Client: The target is a DUF2513 domain-containing protein: MKRDDDLIRCLLLKMEESEYSDYVCSLTIGSEPEEEREYFHLQLLSDAGYVLETGHHSGVFRLTNQGYDYLNTIRDGEIWNKTKVAAKGVGGGTFEIIKDIATAYIKAELKLRLGLDL

The starting antibody Fv, numbered sequentially along each chain, is: VH: QVQLVQSGAEVKKPGASVKVSCKASGYTFTKTFMHWVRQAPGQGLEWMGYIDSKRGRIKYNEKFKGKATMTSDTSASTAYMELSSLRSDDTAVYYCARSLNAHNAMNYWGQGTTVTVSS VL: DIVMTQSPSTLSASVGDRVTITCKASQSIAILLAWYQQKPGKAPKLLISDADYLRSGVPSRFSGSGSGTEFTLTISSLQPDDFATYFCQQHLKDTQTFGQGTKLEIK

Co-folded model of the target and the binder:
Amino acid sequence: MKRDDDLIRCLLLKMEESEYSDYVCSLTIGSEPEEEREYFHLQLLSDAGYVLETGHHSGVFRLTNQGYDYLNTIRDGEIWNKTKVAAKGVGGGTFEIIKDIATAYIKAELKLRLGLDL
Amino acid sequence: QVQLVQSGAEVKKPGASVKVSCKASGYTFTKTFMHWVRQAPGQGLEWMGYIDSKRGRIKYNEKFKGKATMTSDTSASTAYMELSSLRSDDTAVYYCARSLNAHNAMNYWGQGTTVTVSS
Amino acid sequence: DIVMTQSPSTLSASVGDRVTITCKASQSIAILLAWYQQKPGKAPKLLISDADYLRSGVPSRFSGSGSGTEFTLTISSLQPDDFATYFCQQHLKDTQTFGQGTKLEIK
């Protein structure tokens, strides 16, 4: 199963949009391939420290501060689209490379719009 | 096999109440979310809210706060939705629908319960 | 609340036609859009989630695309079984919302 960075971004967005601090995803009989795919991507986010499962095999996850900071670099749709194109041009990217590319576009936008040189 | 089976059609007078049931089978009831969706005659779909039966957490669409009360009985794998102070514009088909994750698409639906409110 | 607007409201087509239904969100929902099919007297059936992810058991003639605020559902070669009402739905926000529906009728 390939990592889908659009799905990763959407999972972080859904977790931030929740009224509650946790996100429930427990597979059961009748789970479909799309739901298994989401669970797999929650495991990838957990491996990166961007989410934390808040109990042994609980199926309950929370967004970590590291996950929130990553989301902030890729939240904007225009930044994200540019970042995806750049990352694909180098054969894909780690979360670290994606974050670095997105940060570079954010800095360029701040310079253009506000005259800030960060 | 995942199934959601709803209670039968109801005919009520204005001011009455009605309680619709949705019995789930073929999966672990406490690992999923149950949504309620209404469809007035000739109209589109309107999300009413969800219940997380594992945590007992409920989210209502603000439009239906005070009108709808959602509950569940985990021992019976059954979700309930009660409508109070019925009016003629509460006439609709009411669906239960299951999703695995919060804020996700609804992949299993009950057959619908028609509630008719007439004088 | 995020308003979901579908177009057209009604679409007439013949078997074998390629049809496209559009859905617009009042604000960005990333790719968090689902498509449902509903036949008269029946519950909705989930066809596509996450804008383009085809659900199990759904024929490959159905496809979805889009991100941000504009989304499409395409049926590449219309079959008799496809005449129904189609709804889009956003599932980003806590309060979930549906489009008003598109009725696909036989020409």
């Amino acid at each position: 199963m390939k990592r889908d960075d659009d799905l990763i971004r959407c999972l972080l967005l859904k977790m931030e949009e929740s009224e509650y601090s946790d996100y429930v995803c427990s597979l059961t009989i009748g789970s479909e391939p799309e739901e298994e795919r989401e669970y797999f991507h929650l495991q990838l986010l957990s491996d990166a420290g961007y989410v934390l499962e808040t109990g042994h095999h609980s199926g309950v996850f929370r967004l970590t501060n590291q996950g929130y900071d990553y989301l902030n670099t890729i939240r904007d749709g225009e930044i994200w689209n540019k970042t995806k194109v750049a990352a694909k041009g180098v054969g894909g990217g780690t979360f670290e490379i994606i974050k670095d590319i997105a940060t570079a576009y954010i800095k360029a936008e701040l310079k253009l719009r506000l005259g800030l040189d960060l | 096999q995942v199934q959601l089976v709803q209670s039968g059609a109801e005919v009520k007078k204005p001011g009455a109440s009605v309680k619709v049931s949705c019995k789930a089978s073929g999966y672990t009831f406490t690992k999923t979310f149950m949504h309620w969706v209404r469809q007035a005659p000739g109209q589109g779909l309107e999300w009413m809210g969800y219940i997380d039966s594992k945590r007992g957490r409920i989210k209502y669409n603000e439009k239906f706060k005070g009108k709808a009360t959602m509950t569940s009985d985990t021992s019976a794998s059954t979700a309930y939705m009660e409508l109070s102070s019925l009016r003629s514009d509460d006439t609709a088909v009411y669906y239960c629908a299951r999703s695995l994750n919060a804020h996700n698409a609804m992949n299993y639906w009950g057959q619908g319960t028609t509630v008719t409110v007439s004088s | 609340d995020i308003v979901m607007t579908q177009s057209p409201s009604t679409l007439s087509a013949s078997v074998g036609d390629r049809v496209t239904i559009t859905c617009k969100a009042s604000q960005s929902i990333a790719i968090l859009l689902a498509w449902y099919q509903q036949k008269p007297g029946k519950a909705p059936k989930l066809l596509i989630s996450d804008a383009d992810y085809l659900r199990s058991g759904v024929p490959s003639r159905f496809s979805g695309s889009g991100s941000g605020t504009e989304f499409t559902l395409t049926i590449s070669s219309l079959q008799p079984d496809d005449f129904a009402t189609y709804f889009c739905q956003q599932h980003l926000k806590d309060t979930q919302t549906f489009g008003q529906g598109t009725k696909l009728e036989i020409k």

Consultant: Every structure and change in binding discussed here is a computed prediction rather than a measurement.

Client: Is the light-chain L32→N mutant a stronger binder than the start?

Consultant: No, it's predicted to be weaker, so the start remains the running best. Leucine rests against C10 and K14 on a target helix, whereas asparagine keeps only K14. A polar amide probably suits the spot beside that cysteine poorly. Farther off, hydrogen bonds to target Y20 and E38 disappear, though one forms to the V24 backbone.

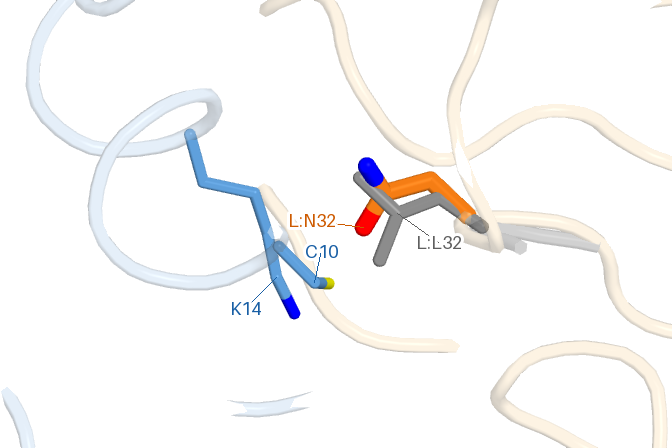
Light-chain L32→N beside target C10 and K14, with the old side chain gray, the new one orange and target residues blue. Each close-up shows one of several predicted models, with close polar atoms joined by dashes; only those that persist from model to model count as bonds in the text.

Client: I need a binder at least as good as the running best. Does light-chain R55→T/L92→W clear that bar?

Consultant: No, its predicted binding falls short. Threonine gives up arginine's salt bridges to target E32 and E34, tryptophan keeps target L13 but loses E17, and the binder shifts position. Losing the charge pairing is a plausible cost, but either mutation could be responsible.

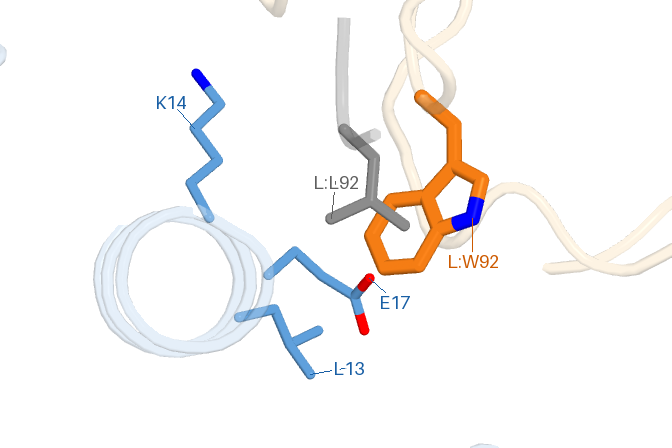
Light-chain L92→W with target L13, K14 and E17.

Client: How does light-chain D52→Y/D94→E alter the way the binder recognises the target?

Consultant: Predicted recognition improves, and this becomes the running best. Light-chain D52 has no stable contact, while tyrosine reaches target D4 with a hydrogen bond. Position 94 stays acidic and close to the like-charged target E19. Meanwhile, light-chain D50 trades an unfavorable approach to target E34 for a salt bridge with R37. Neither mutation can take the credit alone.

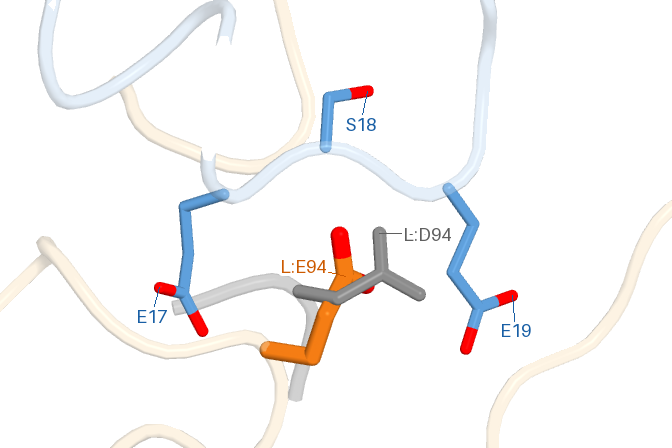
Light-chain D94→E with target E17, S18 and E19.

Client: Does adding heavy-chain K31→N make a stronger binder?

Consultant: Yes, it's predicted to be stronger, and the mutation is carried forward. Lysine hydrogen-bonds to target T28 and the S26 backbone, and pairs with E35. Asparagine gives up that salt bridge but bonds to the backbones of S26 and L27 while nestling against S26 and T28. A short amide seems to fit this target loop better than a long, charged side chain.

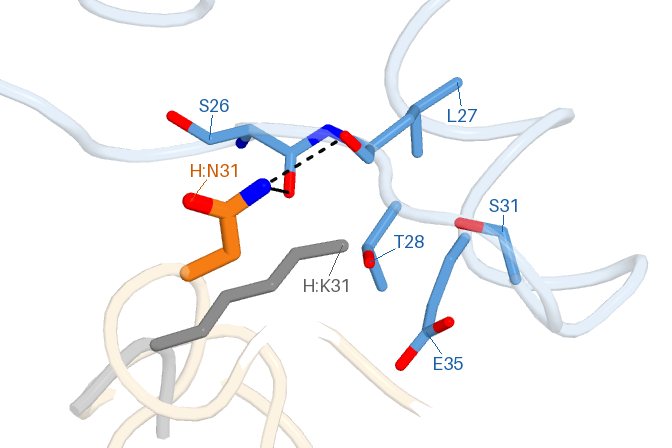
Heavy-chain K31→N with target S26, L27, T28 and E35.

Client: Is heavy-chain N104→K/N107→H at least as good as that new running best?

Consultant: No, it's predicted to fall far short. Lysine replaces a hydrogen bond to target E38 with salt bridges to E34 and E38, but histidine loses the hydrogen bond to E35 and finds no lasting partner. Bonds to target L27 and T28 go too. Added charge pairs apparently don't guarantee a gain when other polar contacts are disturbed.

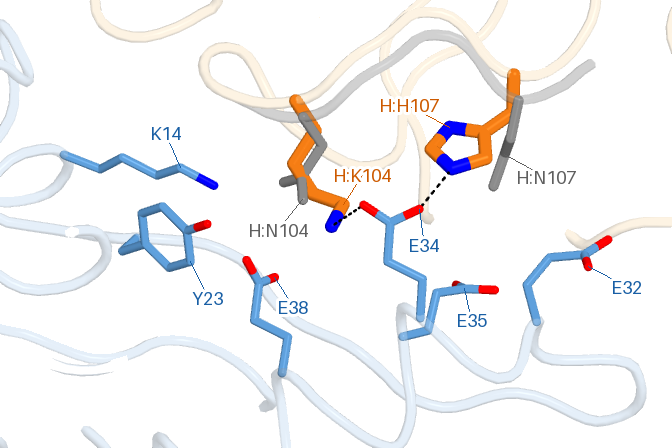
Heavy-chain N104→K/N107→H with target E34, E35 and E38.

Client: What does heavy-chain N101→S with light-chain L92→F do to recognition?

Consultant: Predicted recognition worsens sharply. Serine preserves asparagine's contacts with target Y23 but neither lies against V24 nor bonds to its backbone. Phenylalanine touches target L13 and E17, just as leucine does. Serine may be too short for this loop, although a cost from the bulkier ring can't be excluded.

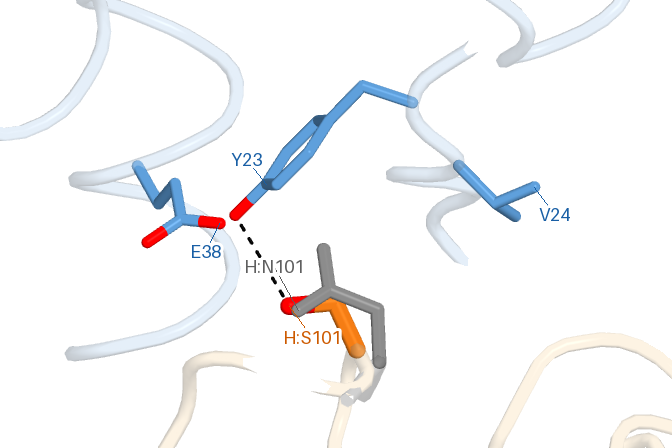
Heavy-chain N101→S with target Y23, V24 and E38.

Client: Is the mutant combining heavy-chain T32→Y and light-chain L32→A a stronger binder?

Consultant: Yes, stronger in the predictions, so both mutations join the running best. Threonine has no consistent contact, whereas tyrosine lies against target E35 and hydrogen-bonds to it. Alanine only grazes target C10 and K14, where leucine sits snugly, but light-chain A30 now meets C10. The heavy chain also gains hydrogen bonds to target S18 and E38 while losing those to L27 and T28. The longer reach, the smaller side chain or both may help.

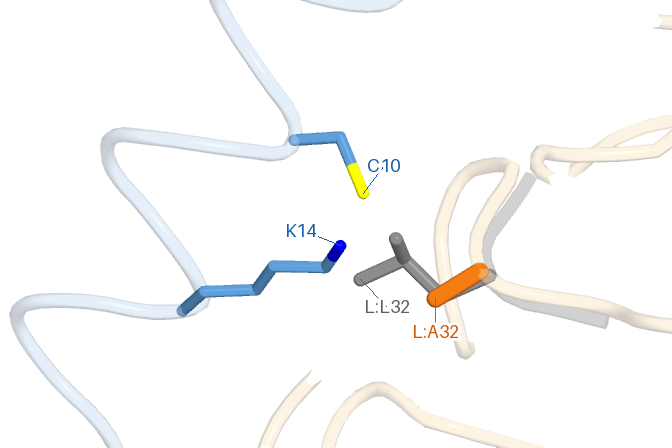
Light-chain L32→A with target C10 and K14.

Client: Does heavy-chain R57→Y at least match the running best?

Consultant: No, its predicted binding is far weaker. Arginine leans on target Y20 and forms a salt bridge with D22. Tyrosine does neither, and the binder adopts a different orientation, with the ring against target H56. This lone mutation suggests that arginine's charge and reach help anchor the binder on that acidic loop.

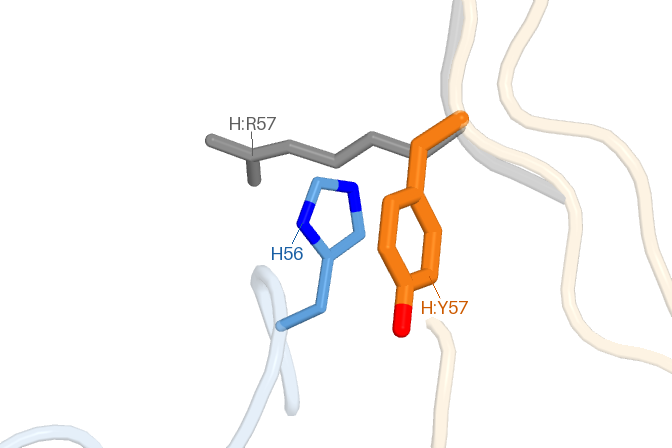
Heavy-chain R57→Y with target H56, the old binder laid onto the new pose.

Client: How does light-chain L92→V affect recognition?

Consultant: Predicted recognition is essentially unchanged, and leucine stays. Leucine fits against L13, K14 and E17 on the target helix, while the shorter valine only brushes K14 and E17. Close packing here therefore seems to contribute little.

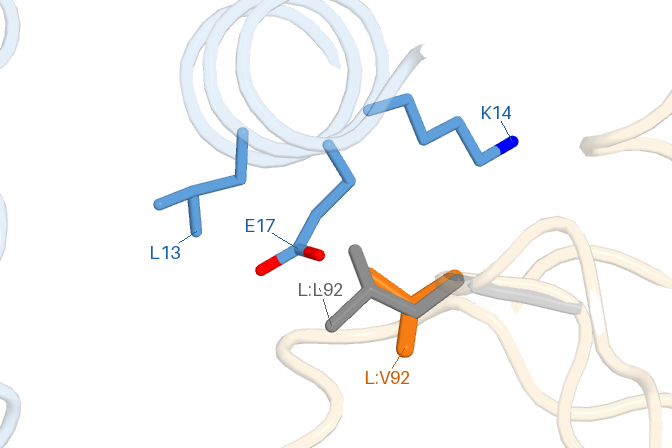
Light-chain L92→V with target L13, K14 and E17.

Client: Is light-chain L92→I a stronger binder?

Consultant: No, it's expected to bind about as well. Isoleucine, the same size as leucine but branched nearer the backbone, retains target L13 and K14 and lets go of E17. The position appears to tolerate different aliphatic shapes.

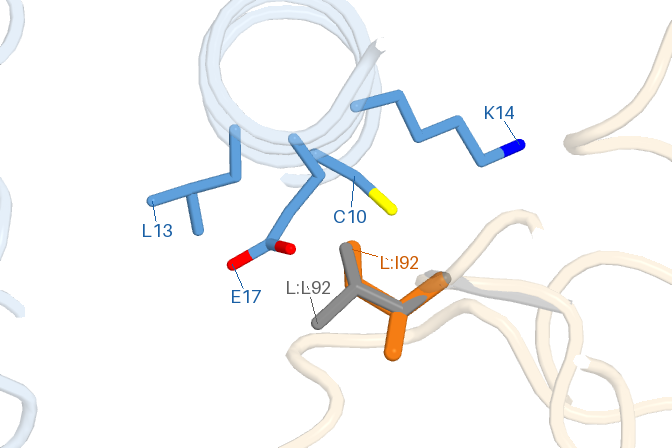
Light-chain L92→I with target C10, L13, K14 and E17.

Client: Does heavy-chain N104→S with light-chain Y53→R meet the standard of the running best?

Consultant: Yes, it's predicted to match it, without replacing it. Serine loses asparagine's hydrogen bond to target E38. Arginine lies against target R37, as tyrosine does, and adds a salt bridge to D4, but it also brings positive charge close to R37. These gains and costs may cancel.

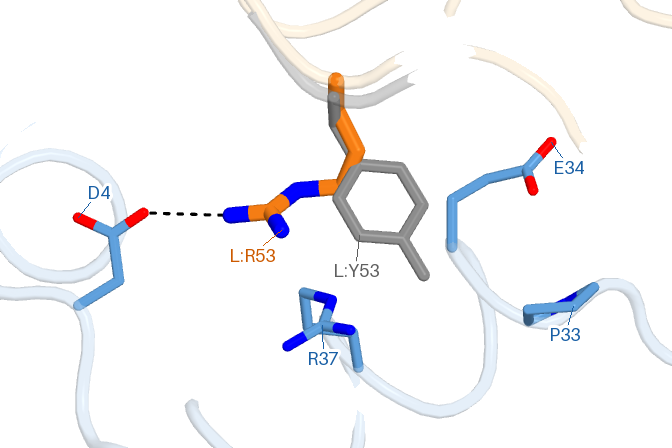
Light-chain Y53→R with target D4, P33, E34 and R37.

Client: How does heavy-chain N104→T/M106→F change recognition?

Consultant: Modelled recognition stays about the same, so neither mutation is kept. Threonine only skims target Y23 and E38, without asparagine's hydrogen bond to E38, which hints that the bond is dispensable. Neither methionine nor phenylalanine at heavy-chain 106 makes a sustained target contact.

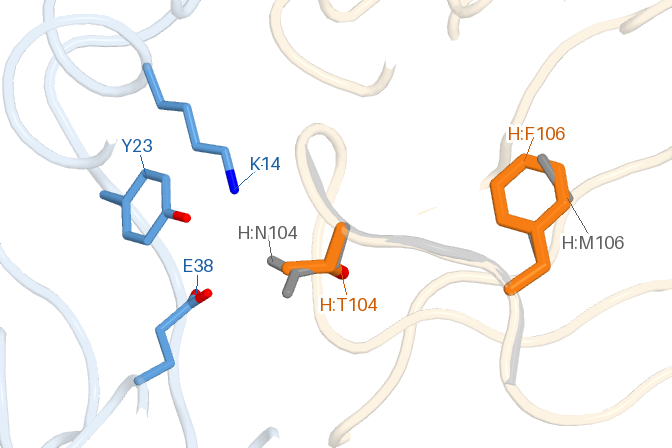
Heavy-chain N104→T/M106→F with target K14, Y23 and E38.

Client: Does heavy-chain N104→T with light-chain Y52→K bind more strongly?

Consultant: No, predicted binding is about equal. Threonine again forfeits the bond to target E38, and heavy-chain N101 loses its bond to target Y23. Lysine turns tyrosine's hydrogen bond with target D4 into a salt bridge, so that aspartate seems to accept either kind of partner.

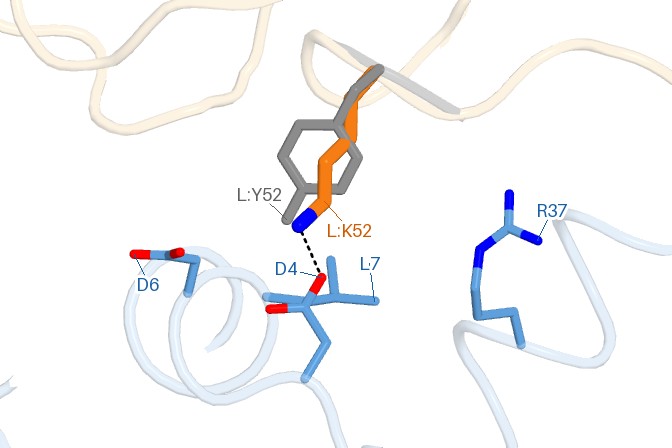
Light-chain Y52→K with target D4, D6, L7 and R37.

Client: Does heavy-chain H103→F/N104→T hold up against the running best?

Consultant: Yes, it's predicted to draw level, leaving the running best in place. Phenylalanine keeps histidine's backbone hydrogen bond to target K14 and its fit against K14, E17, S18 and Y23. The bond to S18 goes, as does the one from heavy-chain 104 to target E38. A ring filling this space may matter more than its polarity.

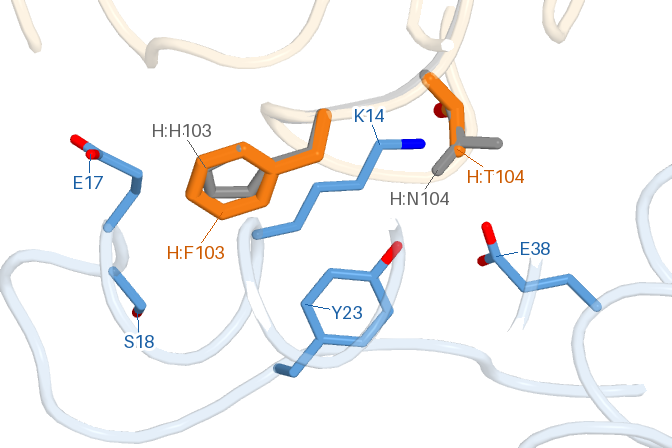
Heavy-chain H103→F/N104→T with target K14, E17, S18, Y23 and E38.

Client: What happens to recognition with light-chain A32→G/R55→K?

Consultant: It's predicted to be much the same, and the pair isn't adopted. Alanine's faint contact with target C10 and K14 dwindles to C10 alone with glycine. Lysine preserves arginine's salt bridge to target E32, so there is probably little to lose at either position.

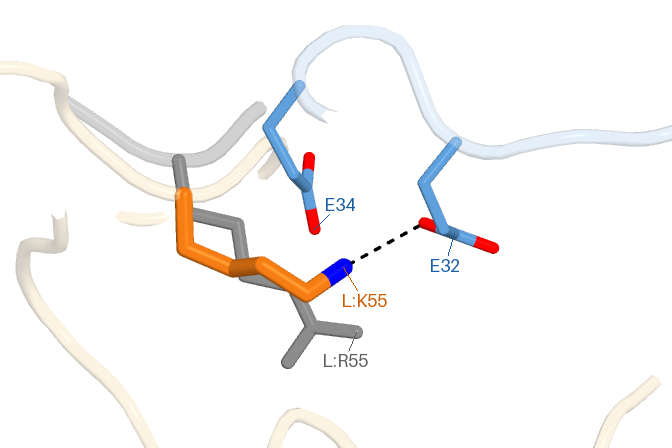
Light-chain R55→K with target E32 and E34.

Client: Is the light-chain I31→F/Y53→N mutant a stronger binder?

Consultant: No, it's predicted to be weaker. Isoleucine tucks against target D6, L7 and C10, while phenylalanine retains only D6. Asparagine hardly reaches target R37, which tyrosine rests against. Poorer packing on the helices is a likely explanation, though the two losses can't be weighed separately.

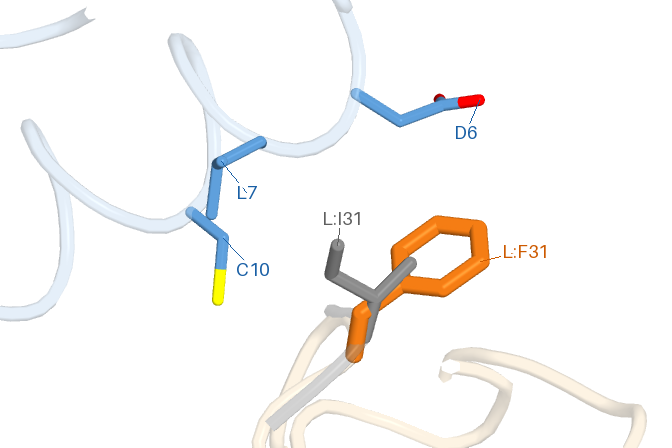
Light-chain I31→F with target D6, L7 and C10.

Client: Does heavy-chain R55→Y with light-chain A32→Q clear the bar set by the running best?

Consultant: No, predicted binding falls far below it. Arginine presses against target V24, whereas tyrosine only grazes V24 and V60. Glutamine gains packing against target C10 and K14 and a hydrogen bond to K14, yet heavy-chain F33 and N101 stop packing against target V24, and heavy-chain N31 loses target S26. A looser hold on that loop may outweigh the local gains, whichever mutation causes it.

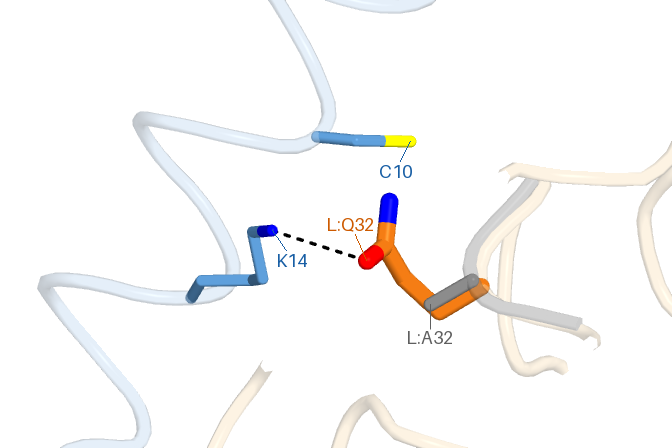
Light-chain A32→Q with target C10 and K14.

Client: Which design is best overall?

Consultant: The one carrying heavy-chain K31→N/T32→Y and light-chain L32→A/D52→Y/D94→E. It's predicted to bind far better than the start, and its interface is modelled with confidence. Its sequence is: VH: QVQLVQSGAEVKKPGASVKVSCKASGYTFTNYFMHWVRQAPGQGLEWMGYIDSKRGRIKYNEKFKGKATMTSDTSASTAYMELSSLRSDDTAVYYCARSLNAHNAMNYWGQGTTVTVSS VL: DIVMTQSPSTLSASVGDRVTITCKASQSIAIALAWYQQKPGKAPKLLISDAYYLRSGVPSRFSGSGSGTEFTLTISSLQPDDFATYFCQQHLKETQTFGQGTKLEIK

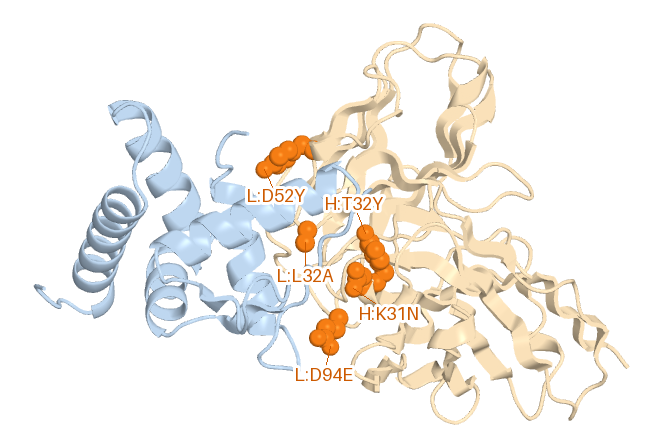
The whole final complex, with the target pale blue, the binder pale orange and side chains that differ from the start as orange spheres.

Client: What does this target want from a binder?

Consultant: The predictions favor a close hold on the target loop from E19 to S26. The clearest evidence supports arginine at heavy-chain 57, against target Y20 and D22, and a short amide at heavy-chain 31, beside target S26. Heavy-chain F33, R55 and N101 gather around target V24, though none is assessed alone.

The target's acidic E32, E34, E35 and E38 suit hydrogen-bond donors and well-placed positive charges, supplied by heavy-chain Y32, R98, N101, N107 and Y108, and by arginine or lysine at light-chain 55. Along the target's first helix, the favored designs have a ring at heavy-chain 103, isoleucine at light-chain 31, a tiny residue at light-chain 32 and an aliphatic one at light-chain 92. Tyrosine or lysine at light-chain 52 partners target D4, and heavy-chain 104 tolerates small polar residues.

The predictions disfavor tyrosine at heavy-chain 57 and asparagine at light-chain 32. Less certainly, because the mutations come in pairs, they argue against aromatics at light-chain 31 or 92, removing the charge at light-chain 55, and gaining new contacts at the expense of those with target V24 or of the bond from heavy-chain N107 to target E35.